A nanobody against a bacterial replication initiation protein

The target is a bacterial replication initiation protein: SADSAPYVLDLKEKFYSFRLGELSRINGKYALIMLKLWESYRRGKEKHTTITGDLEEWESWFLGKDKRLPAGQFFQKVITRAIEELSDKMSVSFFVTTLKRGRKVVGYEITINDASKE

The starting nanobody, numbered sequentially rather than by an antibody scheme, is: QVQLQESGGGLVQAGGSLRLSCAASGNISSFIAMGWYRQAPGKEREFVAAITRKGRLNYADSVKGRFTISRDNAKNTVYLQMNSLKPEDTAVYYCASSTPTYWGQGTQVTVSS

Backbone model:
Amino acid sequence: SADSAPYVLDLKEKFYSFRLGELSRINGKYALIMLKLWESYRRGKEKHTTITGDLEEWESWFLGKDKRLPAGQFFQKVITRAIEELSDKMSVSFFVTTLKRGRKVVGYEITINDASKE
Amino acid sequence: QVQLQESGGGLVQAGGSLRLSCAASGNISSFIAMGWYRQAPGKEREFVAAITRKGRLNYADSVKGRFTISRDNAKNTVYLQMNSLKPEDTAVYYCASSTPTYWGQGTQVTVSS
Repeated sequence: SADSAPYVLDLKEKFYSFRLGELSRINGKYALIMLKLWESYRRGKEKHTTITGDLEEWESWFLGKDKRLPAGQFFQKVITRAIEELSDKMSVSFFVTTLKRGRKVVGYEITINDASKE
Repeated sequence: QVQLQESGGGLVQAGGSLRLSCAASGNISSFIAMGWYRQAPGKEREFVAAITRKGRLNYADSVKGRFTISRDNAKNTVYLQMNSLKPEDTAVYYCASSTPTYWGQGTQVTVSS
């Protein structure tokens, strides 16, 4: 199985060597998935990365093929947990726009602002 | 739903200072962060500063050393102290909550040379 220890070390080595102290404290599964998404969408050394997706895409990225949660539960148990851990332990800020059709949540736009010195 | 209302914008000469306020209708400590964005005519909205619930401060490179974000949880208010203002700081400044994001209506800051 892909346990978290090898995955965390691989991500830290590839993603931000200059931020190793901050990254060494990240241990939540959802925080690690958010970091992987950020790396995959980040262009070069840009300080601001925006990731937009519908609810199915967001849930697939975090929960895999077969697991789904209602939008509110996904937001609170997955997105908020990931963002809180990263915001507490790294020099980053997250802003989340909820995409709606009427009153129904259909997706999210998450902007990641890298405030680290580089 | 939380409502955000900015105030404190205006016209100021280069080198001057302004203090923006953002009053929230709800408890700002329920959000992971509060922050400021700005948008100049013809440009995309850009990040300026954020303060997290635990007090971590984040600034865009263009404003570091000149702008200071702070908050008063008892007043549900976030502030942006802007010093050494430059004409390129001219923009509409928006207050924003984080996770989920709500936007204020914006306040105009104009820096004349």

However plausible they seem, the structures and binding effects described here are computed predictions, not measurements.

The first candidate, A33G/L57A, shortens a side chain in each of the binding loops CDR1 and CDR2; neither is in steady contact with the target. The variant is predicted to bind about as tightly as the starting design, which remains the template for further replacements. Gly33 and Ala57 find no lasting partners either, so the trimmed atoms probably contribute little.

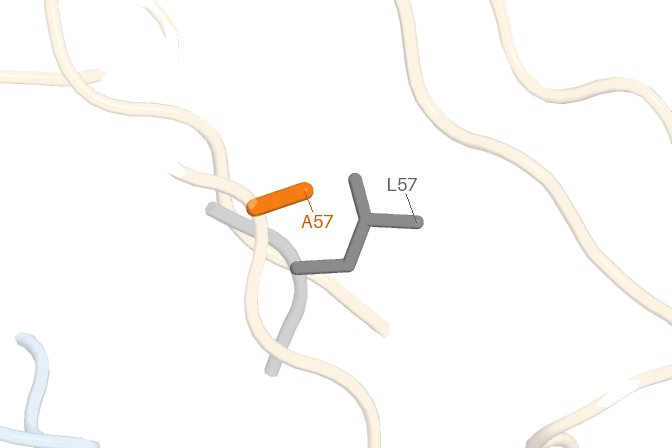
L57A, with the old side chain gray and the new one orange; target residues are blue in close-ups, but none is near enough to be drawn here. In every panel, a dashed line is a polar contact in that particular model; the discussion ignores those that don't recur across predictions.

T101Y alters CDR3, where Thr101 rests against the target's strand residue Val96 and hydrogen-bonds to it, backbone to backbone. Under this replacement, the interface is expected to weaken. The variant cannot be placed reliably on the target; perhaps the bulky ring disturbs the pairing of the backbones.

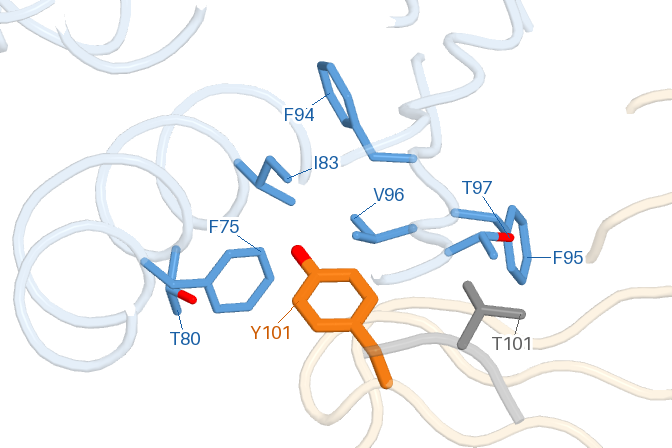
T101Y, shown with target residues including Phe75, Phe95 and Val96.

R56W/S98I replaces CDR2's Arg56, which hydrogen-bonds to target Met90 and Ser91, and CDR3's Ser98, which bonds to the target backbone at Phe94 and lies against Phe95. The computed result is a large regression from the template. No dependable binding geometry emerges. Both replacements trade polar groups for hydrophobic bulk, and either could be responsible.

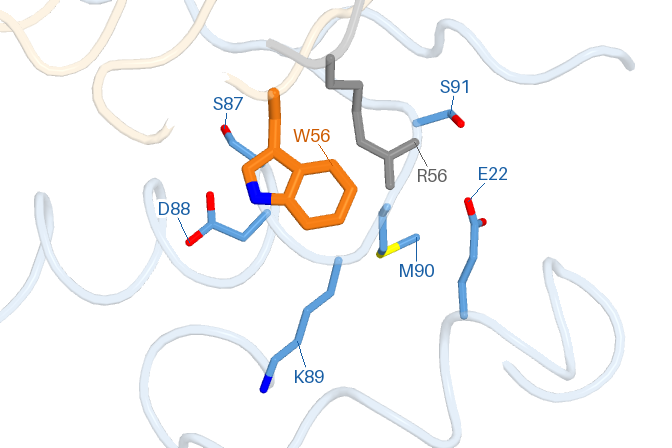
R56W, with target Glu22, Asp88, Met90 and Ser91 among the residues drawn.

N58R/A96S changes CDR2's Asn58, which bonds to target Ser93 and touches Ala115, and CDR3's Ala96, which sits against target Phe95. The modelled complex holds about as tightly as the template's, and the pair is not kept. Arg58 only grazes target Ser91 and Val92, and Ser96 has no steady partner, suggesting that the lost contacts are dispensable or offset elsewhere.

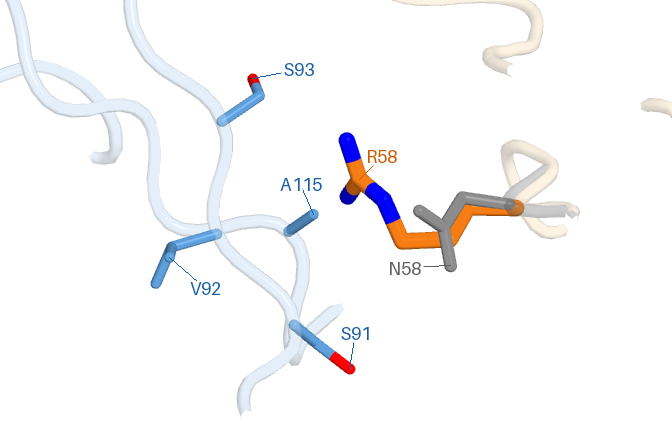
N58R and target Ser91, Val92, Ser93 and Ala115, with the old binder laid onto the new pose.

S98E/T99I acts on CDR3, where Ser98 meets target Phe94 and Phe95, and Thr99 lies against the target's helical residues Phe75, Thr80 and Ile83. With these replacements, the predicted interface becomes much weaker. No trustworthy arrangement is found. Burying a carboxylate beside aromatic rings is a likely cost, though its effect cannot be separated from the isoleucine's.

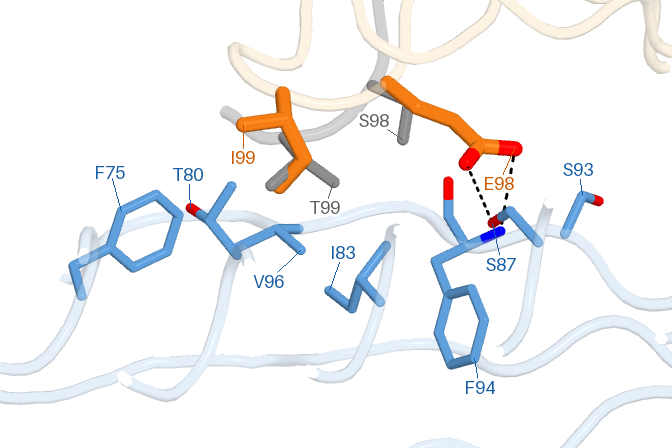
S98E/T99I, shown with target residues including Phe75, Thr80, Ile83 and Phe94.

S97V replaces a CDR3 serine that only brushes target Phe95. The prediction is an improvement, and this candidate becomes the template. Val97 itself still scarcely reaches the ring, but binder Ala33 now settles against it, while binder Arg56 and Asn58 gain hydrogen bonds to the target backbone at Asp88 and Asn113. The benefit appears indirect: a β-branched residue favors an extended backbone and may help shape the loop.

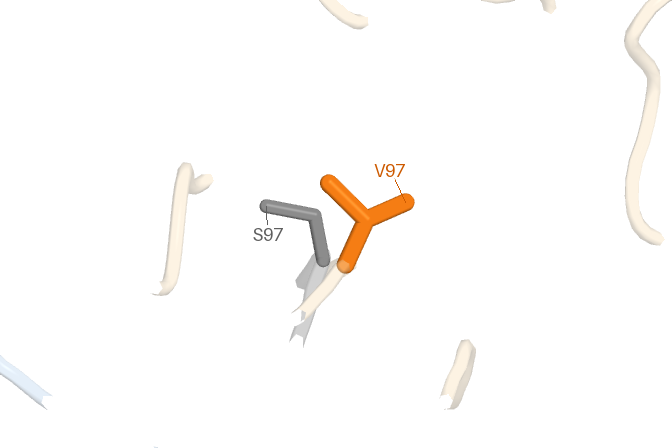
S97V, with no target residue close enough to be drawn.

A33P/R56G replaces Ala33, now against target Phe95, and Arg56, which bonds to target Asp88 and lies along Met90. The variant is predicted to bind far less tightly than the template. Its position on the target is uncertain. Proline removes a backbone hydrogen-bond donor and glycine adds flexibility, so either might unsettle the binding loops.

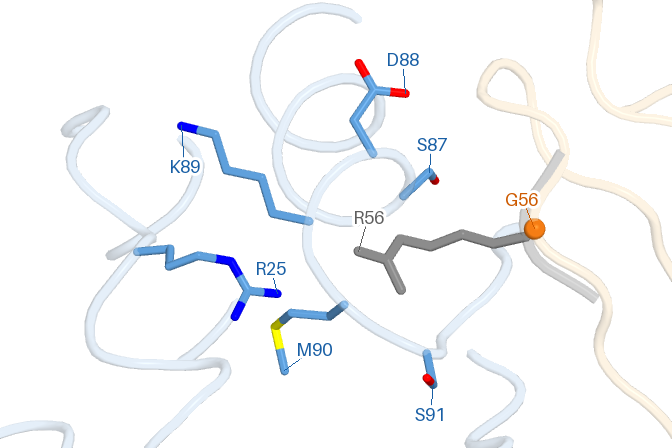
R56G and target residues including Arg25, Asp88 and Met90, with the variant laid onto the template's pose.

G35S/R53G/T101V involves all three loops: Gly35 skims target Phe95, Arg53 forms a salt bridge with target Glu84, and Thr101 bonds to target Val96. Under these replacements, the interface is expected to weaken greatly. No reliable complex is available to inspect. Losing the salt bridge is a plausible cause, as is crowding at position 35 or removal of the threonine hydroxyl.

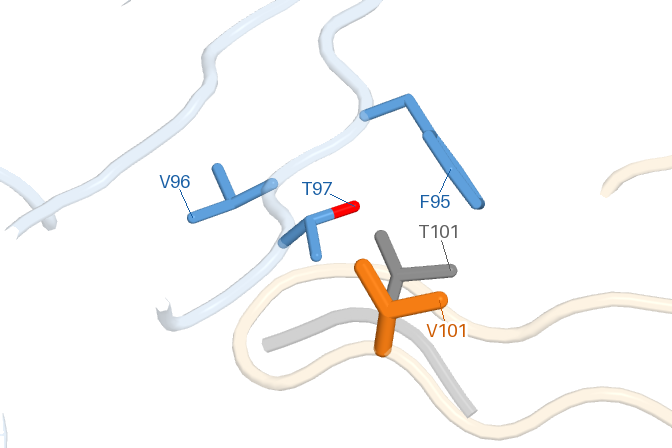
T101V beside target Phe95, Val96 and Thr97.

R56T removes the arginine that contacts target Asp88 and Met90 but also lies near the like charge of target Arg25. The computed result is essentially no change, and the template stands. Thr56 rests against target Ser91. Relief from repulsion may balance the lost contacts; in any case, arginine seems inessential here.

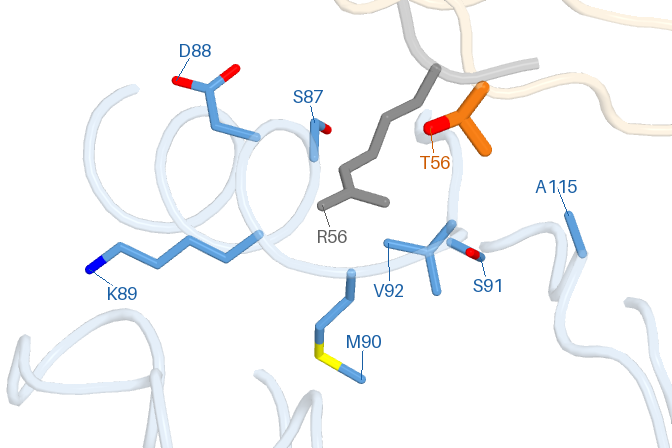
R56T, with target Asp88, Met90 and Ser91 among the residues drawn.

I32N/R56Y/N58H replaces CDR1's Ile32, which leans on target Ile83 and Glu84, together with Arg56, beside target Asp88 and Met90, and Asn58, bonded to target Ser93 and Asn113. The modelled complex holds far less tightly than the template's. The new contacts cannot be assigned with confidence. A polar residue at position 32 may forfeit hydrophobic contact with the helix, or the rings in CDR2 may fit poorly.

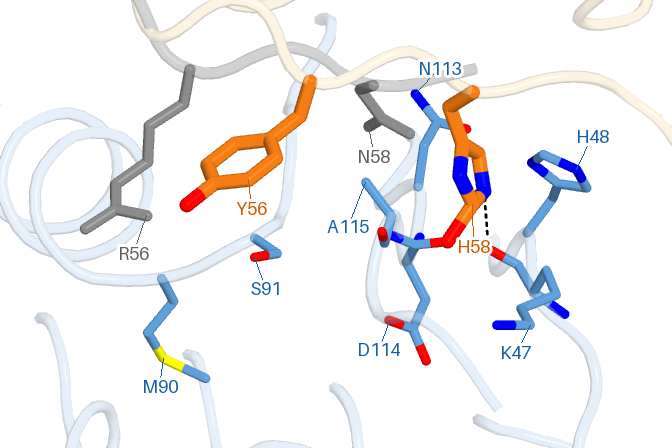
R56Y/N58H, shown with target residues including His48, Met90, Asn113 and Ala115.

K54R/N58R changes CDR2's Lys54, which lies against target Asp88, and Asn58, which engages target Ser93, Asn113 and Ala115. With this pair, the predicted interface becomes weaker. Arg54 forms a salt bridge with Asp88, and Arg58 bonds to the target backbone at Ser87 and Met90. The binder shifts, however: its Ala33 and Ala50 leave target Phe95, and its Phe47 leaves target His48. The new polar bonds apparently fail to repay the lost packing.

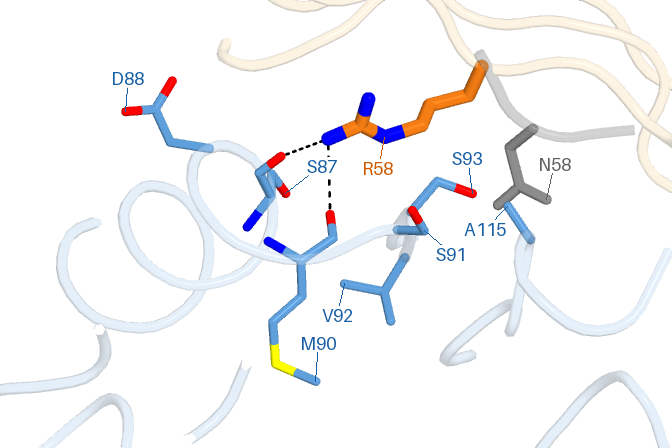
N58R, with target Ser87, Met90, Ser91 and Ser93 among the residues drawn.

A33T/V97T/T101L replaces Ala33, which presses on target Phe95, Val97, which brushes it, and Thr101, bonded to target Val96. The prediction is a large improvement, and all three replacements enter the template. Leu101 keeps the backbone bond to Val96 and lays its side chain against Phe95, which the new threonines touch only lightly. Elsewhere, binder Ile32 reaches target Thr80, and binder Arg56 gains a salt bridge to target Glu22. Hydrophobic cover from leucine is an attractive explanation, but no candidate tests it alone.

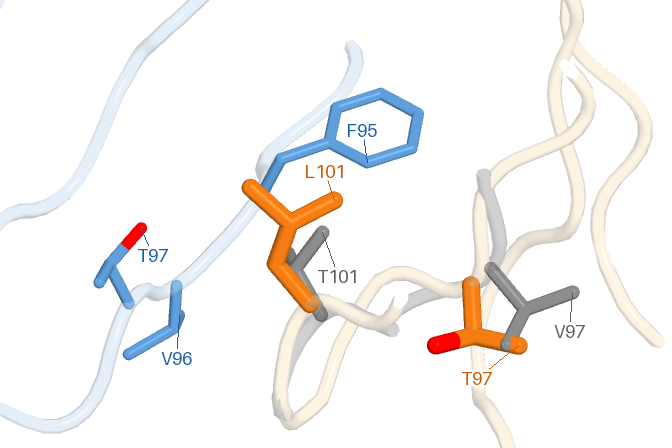
V97T/T101L beside target Phe95, Val96 and Thr97.

L57T/Y59G alters CDR2, where Leu57 has no steady partner and Tyr59 just reaches target Ala115. The variant is predicted to bind more tightly than the template and takes its place. Neither new residue adds a contact. Framework Lys64 gains a hydrogen bond to the backbone of Ala115, while binder Asn58 loses its bond to target Ser93, an exchange that does not clearly explain the gain.

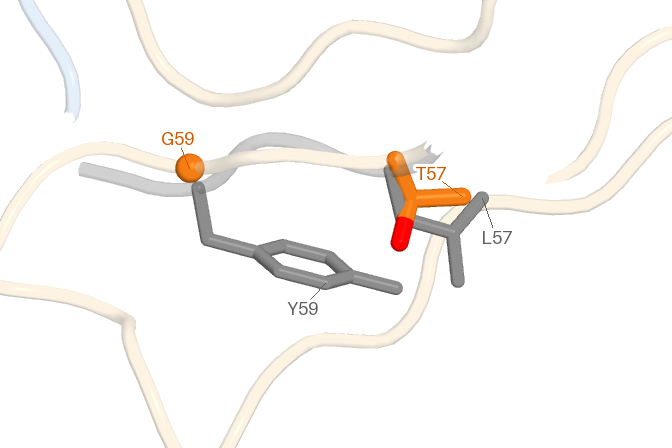
L57T/Y59G, with no target residue near enough to appear.

S98D/P100D replaces Ser98, which now pairs with the backbone of target Val96 and touches Phe95, and Pro100, which rests on target Phe75. Under these CDR3 replacements, the interface is expected to become far weaker. No convincing placement results. As with the earlier glutamate, the likely difficulty is stripping water from charged groups against a largely nonpolar surface.

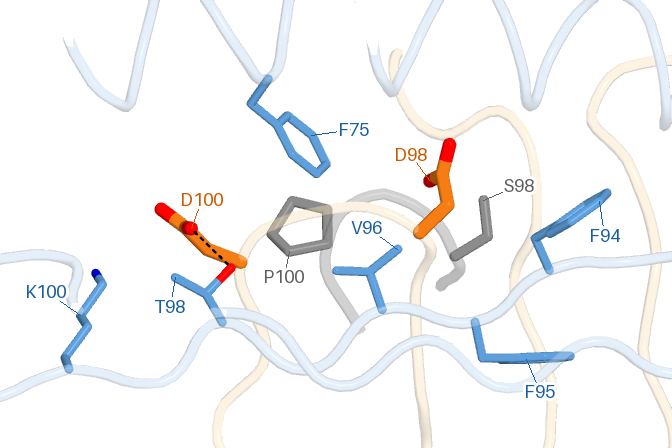
S98D/P100D, shown with target residues including Phe75, Phe94, Phe95 and Val96.

A50Q/R53K/L101K replaces CDR2's Ala50, in slight contact with target Ser93, along with Arg53, paired with target Glu84, and Leu101, bonded to target Val96. The computed result is a large regression. Gln50 gains hydrogen bonds to target Ser87 and Val92, but Lys53 makes no salt bridge, and Lys101 touches target Phe95 without keeping the backbone bond. Framework Phe47 also leaves target His48 and Phe95. These losses probably outweigh the additions.

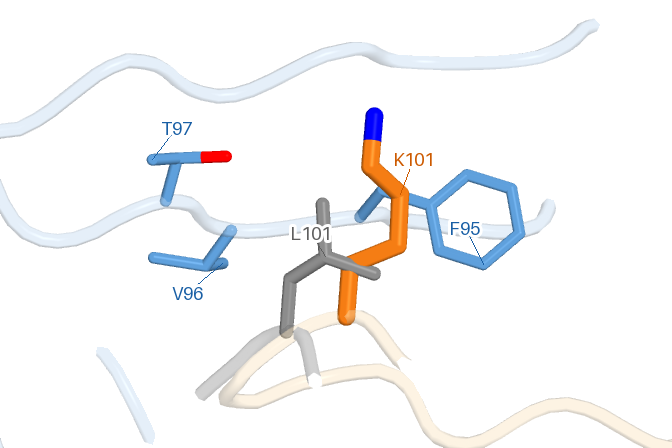
L101K beside target Phe95, Val96 and Thr97.

G35R/T97I/S98T changes binder Gly35 and Thr97, both at the fringe of target Phe95, and Ser98, which contacts that ring and target Val96. The variant is predicted to bind far less tightly than the template. Its binding geometry is unresolved, but every replacement adds volume near the same ring, so overcrowding is a reasonable inference.

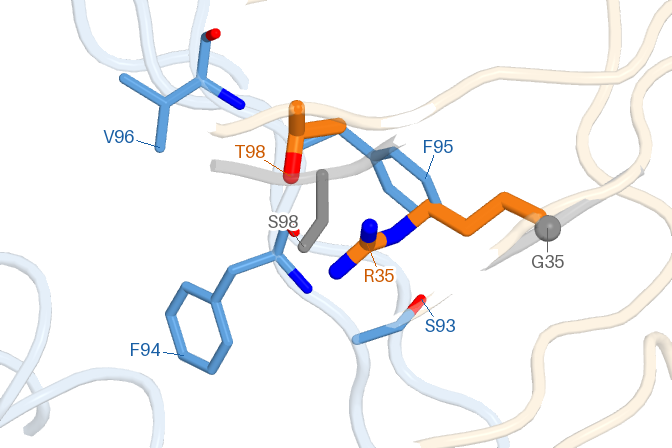
G35R/S98T and target Ser93, Phe94, Phe95 and Val96, with the variant laid onto the template's pose.

The best design overall carries A33T/L57T/Y59G/S97T/T101L and is predicted to bind far better than the starting nanobody, with a confidently modelled interface. Its sequence is: QVQLQESGGGLVQAGGSLRLSCAASGNISSFITMGWYRQAPGKEREFVAAITRKGRTNGADSVKGRFTISRDNAKNTVYLQMNSLKPEDTAVYYCATSTPLYWGQGTQVTVSS

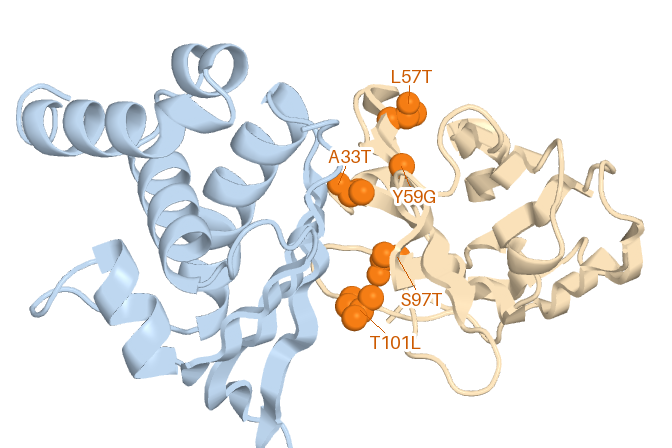
The whole final complex, with the target pale blue, the binder pale orange and the side chains that differ from the start as orange spheres.

The predictions favor a binder that surrounds target Phe95 closely, using framework Tyr37 and Phe47 and the small side chains of Ala96 and Ser98, while positions 98 and 101 pair with the backbone of target Val96. Leucine at 101 and a β-branched valine or threonine at 97 belong to the improved designs. Along the target's helical surface, binder Ile32, Thr99 and Pro100 supply packing, and binder Arg53 and Lys54 supply positive charges for target Glu84 and Asp88. Positions 56 and 57 allow some latitude, each accepting threonine.

The predictions disfavor tyrosine at 101 and, on the evidence of combined replacements only, acidic or enlarged residues at 98, added bulk at 35, and loss of Ile32 or Arg53. Extra hydrogen bonds from CDR2 appear to be a poor trade when they cost the binder its packing against target Phe95 and His48.